# Nanobody variants against a DUF4440 domain-containing protein

The target is a DUF4440 domain-containing protein from Cytophagales.

Target sequence: MPTTATSIRDEIRRANDTFEASFARGDSAAIARLYTDGGVVLPTGMEPIQGTAGIQAFWQGAMEMGIKQVKLKTREVEELEDTAIELGNYTLFAGNGQQIDQGKYMVVWKEQGGHWKLHQDIWNTNIPAAS

Starting nanobody, numbered sequentially rather than by an antibody scheme: QVQLAETGGGLVQPGGARTLSCAASESLPLIYRMGWYRQAPGKPRELVAEINRYGRTNYGDSLKGRFTISRDNAANTVNLQMNNLAPEDTALYYCNALKELFGLKKDYWGQGTQVTVSS

All structures and effects described here come from computation, not from experiment.

1. The first variant, p.Tyr32Phe/p.Arg33Lys/p.Asn52Asp/p.Leu98Phe, changes binder residues across the CDRs that have no persistent contact with the target. It is predicted to destabilize the complex, and the starting design remains the baseline. No reliable binding mode emerges. The contacts do not explain this, although these residues may help shape the loops.

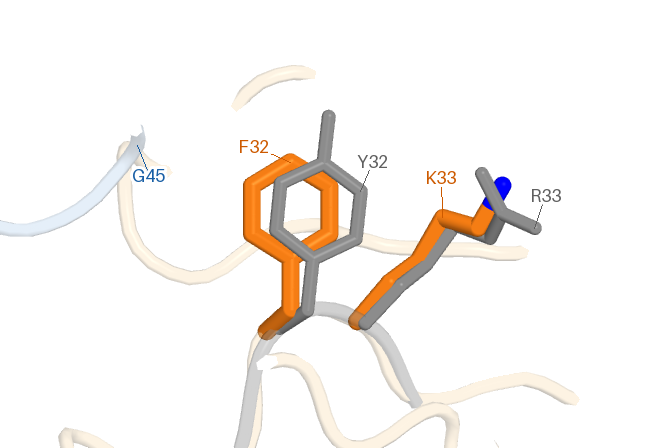
Replacements p.Tyr32Phe/p.Arg33Lys near target Gly45, overlaid on the baseline pose, with old side chains gray, new ones orange and target residues blue. Dashes in these pictures mark polar contacts in a single prediction; some don't hold up in repeat predictions, and the text doesn't count them.

2. Next comes p.Arg53Asn/p.Lys99Val/p.Leu101Trp/p.Leu104Val. In CDR2, Arg53 rests on target Gly45. In CDR3, Lys99, Leu101 and Leu104 surround target Met65, with Leu101 also reaching target Phe58 and Ala62, and Leu104 target Ile67 and Ile100. The prediction is a less stable complex, so the baseline stays. The nanobody cannot be placed with confidence, perhaps because the CDR3 side chains no longer match the contours around target Met65.

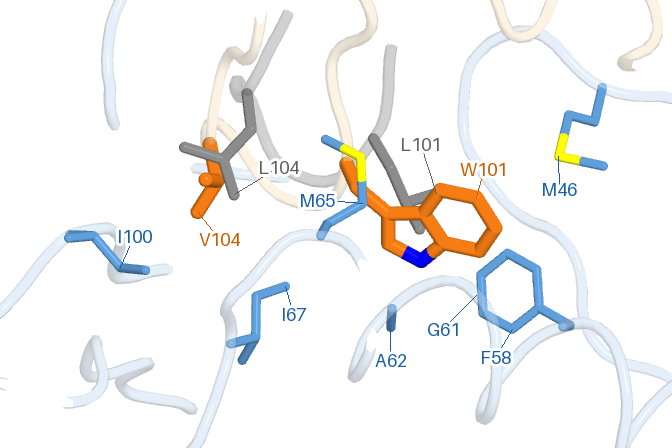
Replacements p.Leu101Trp/p.Leu104Val with target Phe58, Ala62, Met65, Ile67 and Ile100.

3. In p.Pro29Met/p.Arg53Phe, the CDR1 proline has no lasting partner and the arginine lies against target Gly45. This pair is predicted to stabilize the complex greatly and becomes the baseline. Met29 meets target Glu47, while Phe53 covers target Gly45 and Met46. Binder Leu30 gains target Ile49 and Ala57, and Gln1 forms a backbone hydrogen bond to target Glu64, though Lys106 leaves target Met65. Glycine exposes backbone on which a flat ring can lie, which may favor Phe53, but removing the proline could also help CDR1 settle.

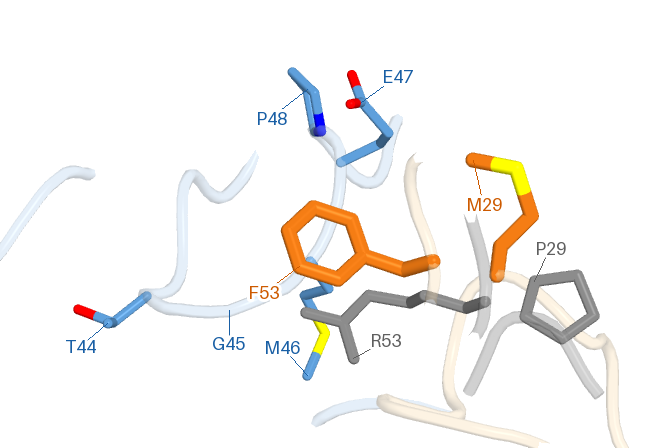
Replacements p.Arg53Phe/p.Pro29Met beside the target segment from Thr44 to Pro48.

4. Variant p.Leu30Phe/p.Glu100Asn/p.Leu101Phe starts from Leu30 against target Ile49, Ala57 and Phe58, Glu100 grazing target Met46 and Met65, and Leu101 against target Met46, Phe58, Ala62 and Met65. A more stable complex is predicted, and all three replacements are carried forward. Phe30 keeps the same partners, Asn100 brushes target Thr44 and Met46, and Phe101 adds target Gly61. Binder Lys106 regains target Met65, the Gln1 hydrogen bond disappears, and binder Glu26 is no longer near the similarly charged target Glu64. Fuller coverage of the target helix by Phe101 is one plausible contribution.

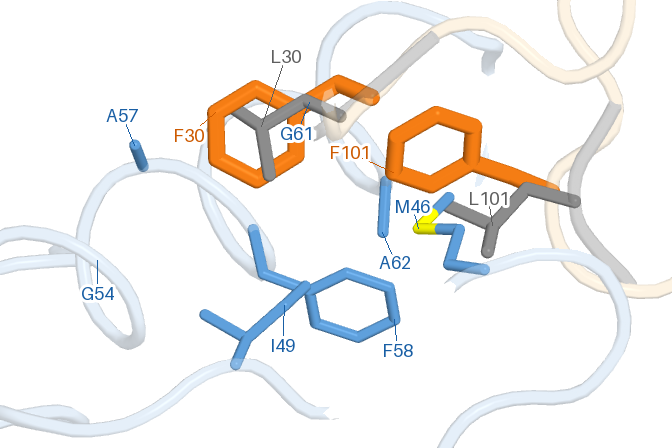
Replacements p.Leu101Phe/p.Leu30Phe with target Met46, Ile49, Ala57, Phe58, Gly61 and Ala62.

5. With p.Phe53His/p.Tyr54Phe/p.Phe101Leu, the residues changed are Phe53 over target Gly45 and Met46, Tyr54 at the fringe of target Glu47, and Phe101 between target Met46 and the helix. The variant is predicted to destabilize the complex and is dropped. His53 only skims its partners, Phe54 has no regular contact, and Leu101 loses target Met46 and Gly61. Binder Tyr32 gives up the contact it had with target Gly45, although the Gln1 hydrogen bond returns. Thinner nonpolar coverage of target Gly45 and Met46 is the likely cost.

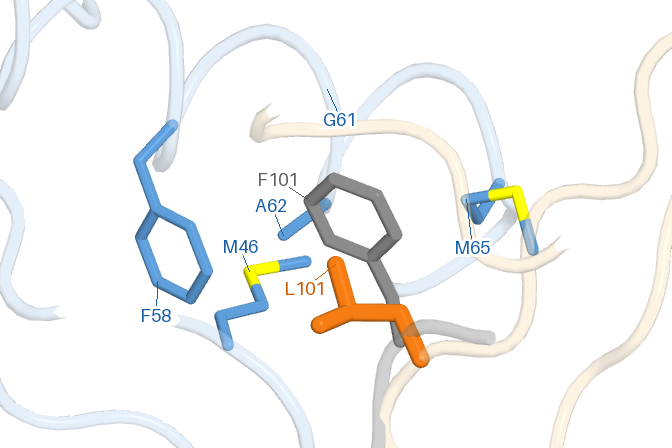
Replacement p.Phe101Leu with target Met46, Phe58, Gly61, Ala62 and Met65.

6. The pair p.Phe102His/p.Lys105Ile lies in CDR3. Phe102 sits among target Phe58, Trp59, Ile67, Leu92 and Trp123, whereas Lys105 just reaches target Met65. Strong destabilization is predicted, leaving the baseline unchanged. The model finds no dependable arrangement. Histidine is the likelier cause, since its polar ring would find little hydrogen bonding in such a hydrophobic pocket.

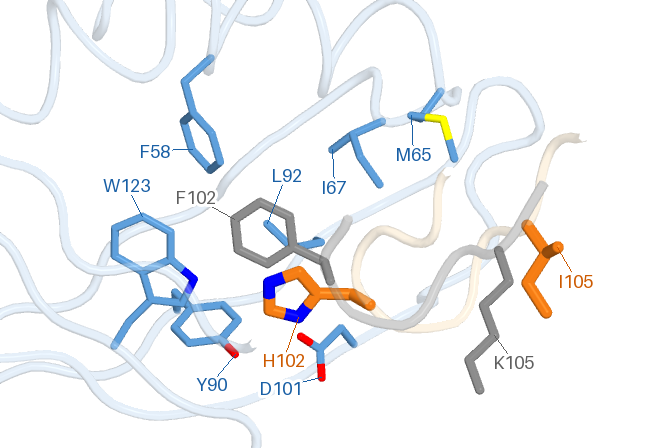
Replacements p.Phe102His/p.Lys105Ile with target Phe58, Met65, Ile67, Tyr90, Leu92 and Trp123.

7. Variant p.Tyr54Asp/p.Phe101Met changes the tyrosine that brushes target Glu47 and the phenylalanine spanning target Met46, Phe58, Gly61, Ala62 and Met65. Predicted stability is essentially unchanged, and the baseline is retained. Met101 preserves those contacts, Asp54 stays marginal, and binder Phe102 picks up target Ala62. This suggests that position 101 needs hydrophobic reach more than aromaticity.

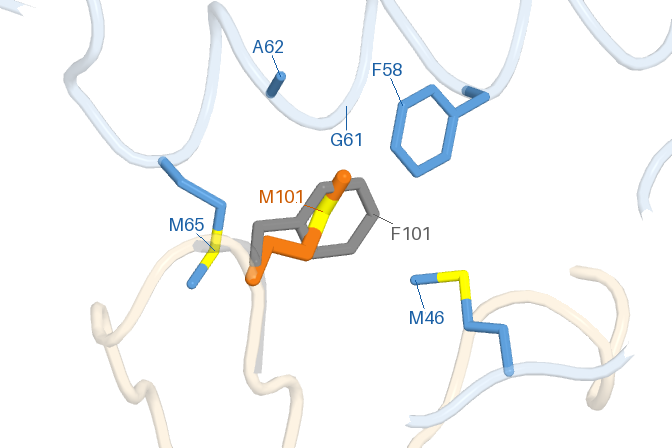
Replacement p.Phe101Met with target Met46, Phe58, Gly61, Ala62 and Met65.

8. In p.Met29Arg/p.Lys99Arg/p.Phe102Asp/p.Leu104Ile, Met29 now lies against target Ile49, Lys99 against target Met65, Phe102 in the hydrophobic pocket, and Leu104 across target Met65, Ile67 and Ile100. The combination is predicted to destabilize the complex severely and is discarded. Its placement is uncertain. Burying a carboxylate at 102 would be costly, although the other replacements may contribute.

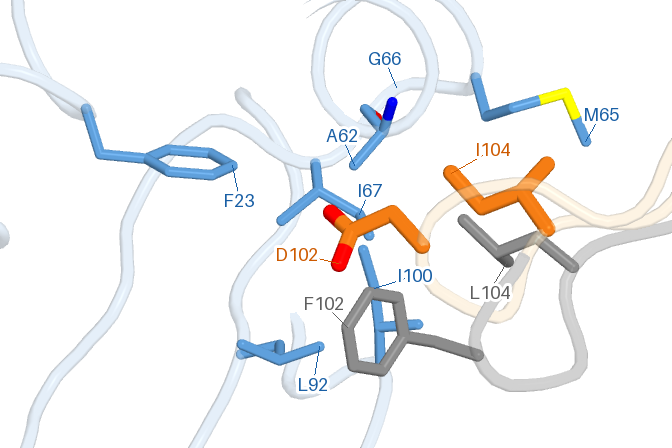
Replacements p.Phe102Asp/p.Leu104Ile overlaid on the baseline pose, with target Ala62, Met65, Ile67, Leu92 and Ile100.

9. Both residues changed by p.Tyr32Leu/p.Phe53Asp lean on target Gly45, and Phe53 also contacts target Met46. The complex is predicted to be much less stable, so neither replacement is kept. No convincing docking remains. The target loop probably suffers from losing both flat rings, and an aspartate may also be repelled by nearby target Glu47.

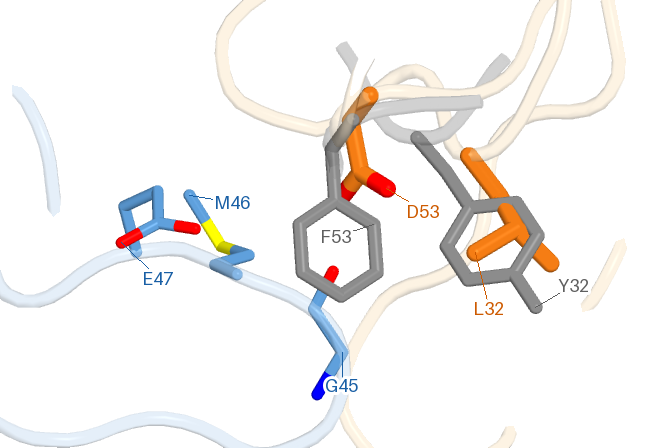
Replacements p.Phe53Asp/p.Tyr32Leu with target Gly45, Met46 and Glu47.

10. Variant p.Phe30Val/p.Phe101Leu/p.Lys106Tyr/p.Tyr108Phe involves Phe30, on target Ile49, Ala57 and Phe58, and Phe101, on target Met46 and the helix. Lys106 contacts target Met65, which Tyr108 only grazes. A large predicted destabilization leaves the baseline in place, and the binding geometry is unresolved. Earlier designs docked with Leu101, so that replacement alone is an unlikely explanation. Shortening positions 30 and 101 together may leave target Phe58 poorly covered.

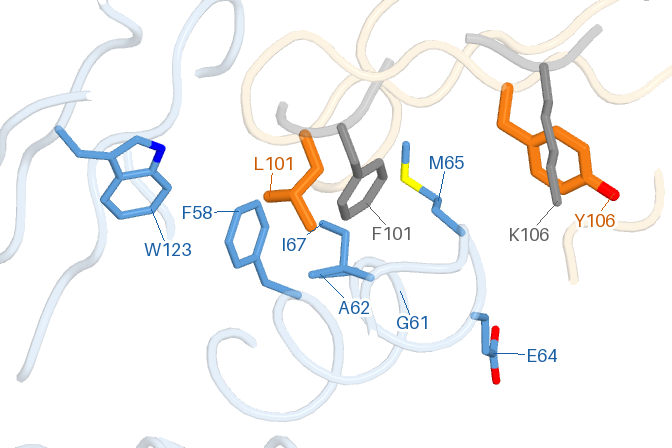
Replacements p.Phe101Leu/p.Lys106Tyr with target Phe58, Gly61, Ala62, Glu64 and Met65.

11. Next is p.Tyr32Phe/p.Phe53Glu/p.Leu104Phe. Tyr32 and Phe53 share target Gly45, while Leu104 nestles against target Met65, Ile67 and Ile100. This set is predicted to destabilize the complex markedly and is not adopted. Without a trustworthy model of the interface, the suspects are another acid near target Glu47 and a ring too bulky for the site at 104.

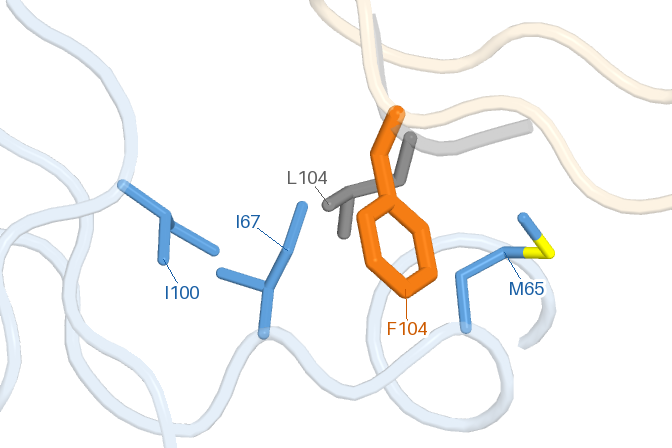
Replacement p.Leu104Phe with target Met65, Ile67 and Ile100.

12. In p.Phe30Leu/p.Tyr32Phe/p.Tyr54Ser/p.Gly103Gln, Phe30 contacts target Ile49, Ala57 and Phe58, Tyr32 rests on target Gly45, Tyr54 brushes target Glu47, and Gly103 has no consistent partner. The variant is predicted to stabilize the complex and becomes the baseline. Leu30 keeps target Ala57 and Phe58, Phe32 stays on target Gly45, and Ser54 remains peripheral. Gln103 newly reaches target Asp101 and Ile127. That extension onto the target's sheet and an adjoining loop may account for the gain, though it is not tested alone. Evidently Phe32, present in variants 1 and 11, can be accommodated.

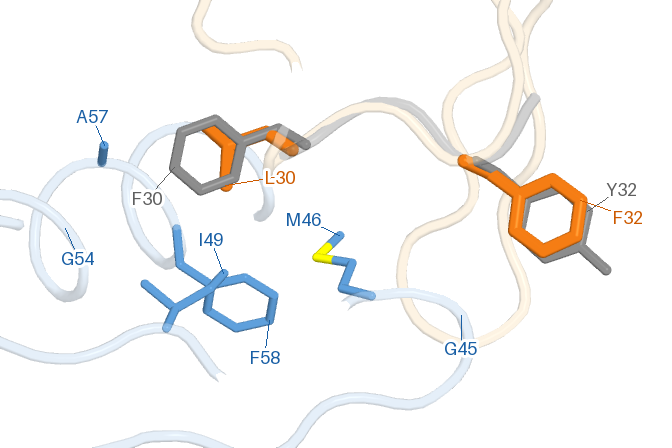
Replacements p.Phe30Leu/p.Tyr32Phe with target Gly45, Met46, Ile49, Ala57 and Phe58.

13. The CDR1 pair p.Leu30Gly/p.Phe32Ile replaces the leucine on target Ala57 and Phe58 and the ring on target Gly45. Predicted stability falls steeply, and the baseline stands. Gly30 retains only a glancing contact with target Met46, and Ile32 hardly reaches target Gly45. Binder Met29 gains target Ile49 and Gln103 gains target Thr125, but these apparently cannot offset the lost hydrophobic packing.

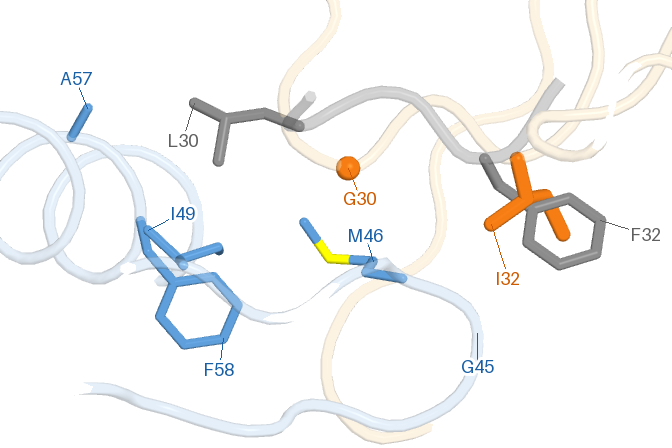
Replacements p.Leu30Gly/p.Phe32Ile with target Gly45, Met46, Ile49, Ala57 and Phe58.

14. Variant p.Met29Leu/p.Phe101Pro/p.Leu104Tyr changes Met29, now loosely touching target Met46, Pro48 and Ile49, along with Phe101 on the helix and Leu104 beside target Ile67. It is predicted to destabilize the complex substantially and is set aside. No well-defined complex is obtained. Proline would shorten the reach at 101 and constrain the CDR3 backbone, while tyrosine may crowd the site at 104.

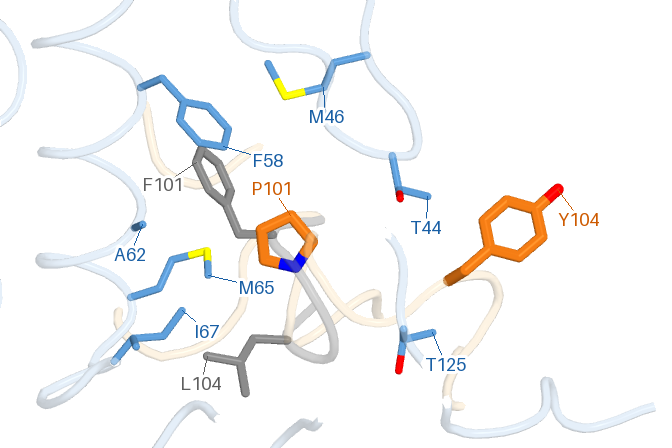
Replacements p.Phe101Pro/p.Leu104Tyr with target Met46, Phe58, Ala62, Met65 and Ile67.

15. In p.Ser54Gly/p.Leu104Asp, the serine is at the edge of target Glu47 and the leucine contacts target Met65, Ile67 and Ile100. The prediction is a far less stable complex, so the baseline holds. The nanobody has no clear orientation on the target. Since position 54 has accepted quite different side chains, a charge placed on this nonpolar patch at 104 is the more probable cause.

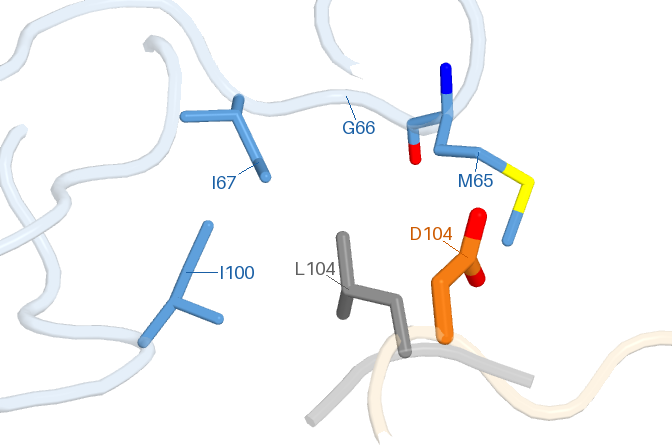
Replacement p.Leu104Asp overlaid on the baseline pose, with target Met65, Gly66, Ile67 and Ile100.

16. The replacements p.Glu26Met/p.Ser54Val/p.Phe101Trp/p.Phe102Lys affect Glu26, again near the negative charge of target Glu64, and the peripheral Ser54. They also affect Phe101 on the helix and Phe102, whose pocket now includes target Tyr90. Together they are predicted to destabilize the complex heavily, and none is kept. No credible binding mode results. Any relief of repulsion at 26 is probably outweighed by a lysine in the hydrophobic pocket, and tryptophan may be too large at 101.

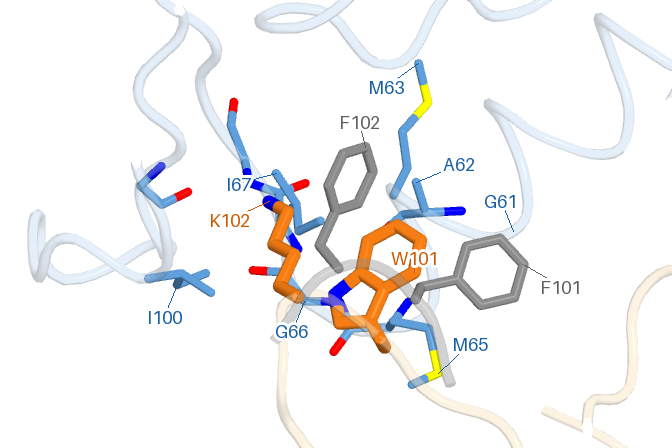
Replacements p.Phe102Lys/p.Phe101Trp overlaid on the baseline pose, with target Gly61, Ala62, Met65, Ile67 and Ile100.

17. Variant p.Met29Ser/p.Phe32Tyr/p.Phe53Arg/p.Lys105Arg changes the loosely contacting Met29, the two rings over target Gly45, and Lys105 at the margin of target Met65. A large loss of stability is predicted, and the baseline is unchanged. Ser29 merely brushes target Met46, Tyr32 only skims target Gly45, and Arg53 keeps target Met46 but loses Gly45. Arg105 remains marginal. Because Tyr32 served in earlier baselines, the changes at 29 and 53 are likelier causes, mirroring variant 3.

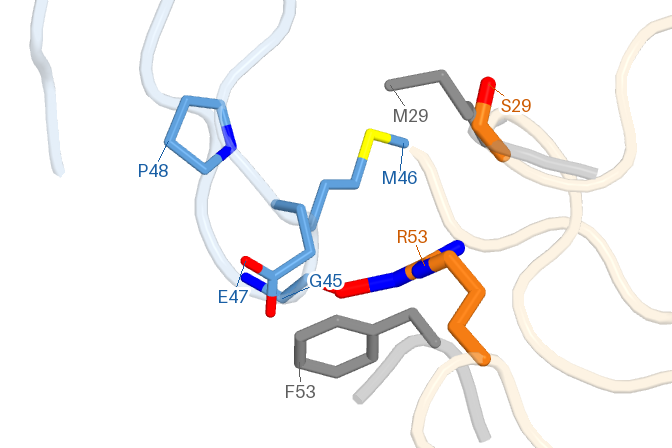
Replacements p.Phe53Arg/p.Met29Ser with target Gly45, Met46, Glu47 and Pro48.

The best design is variant 12, which differs from the start by p.Pro29Met/p.Tyr32Phe/p.Arg53Phe/p.Tyr54Ser/p.Glu100Asn/p.Leu101Phe/p.Gly103Gln. Its interface is modelled with confidence, and its complex is predicted to be far more stable than the starting one.

Final sequence: QVQLAETGGGLVQPGGARTLSCAASESLMLIFRMGWYRQAPGKPRELVAEINFSGRTNYGDSLKGRFTISRDNAANTVNLQMNNLAPEDTALYYCNALKNFFQLKKDYWGQGTQVTVSS

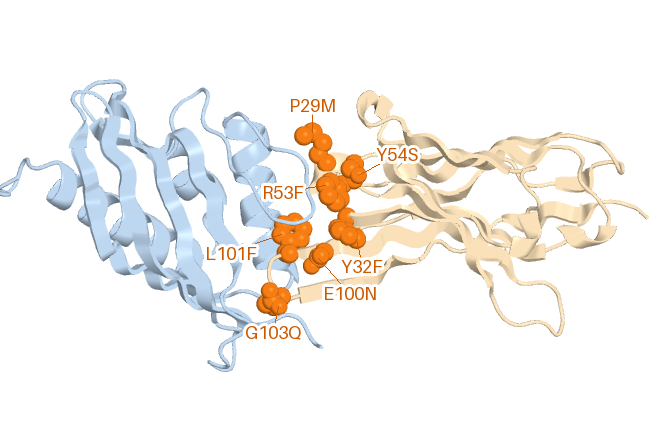
The final complex, with the target pale blue, the binder pale orange and side chains that differ from the start as orange spheres.

The predictions favor a largely hydrophobic interface centered on CDR3, although every variant combines replacements and individual roles remain inferences. Binder Phe102 fills the pocket formed by target Phe58, Trp59, Ile67, Tyr90, Leu92 and Trp123. Position 101 suits phenylalanine or methionine bridging target Met46 and the helix, and position 104 suits leucine against target Met65, Ile67 and Ile100. Lys99 and Lys106 flank target Met65, while Gln103 extends the interface to target Asp101 and Ile127.

Outside CDR3, the predictions favor aromatic rings at 32 and 53 over target Gly45, Met29 alongside them, and leucine or phenylalanine at 30 against target Ala57 and Phe58. Position 54 appears permissive. They argue against polar or charged residues at 53, 102 and 104, rings at 104, tryptophan or proline at 101, and small side chains at 30.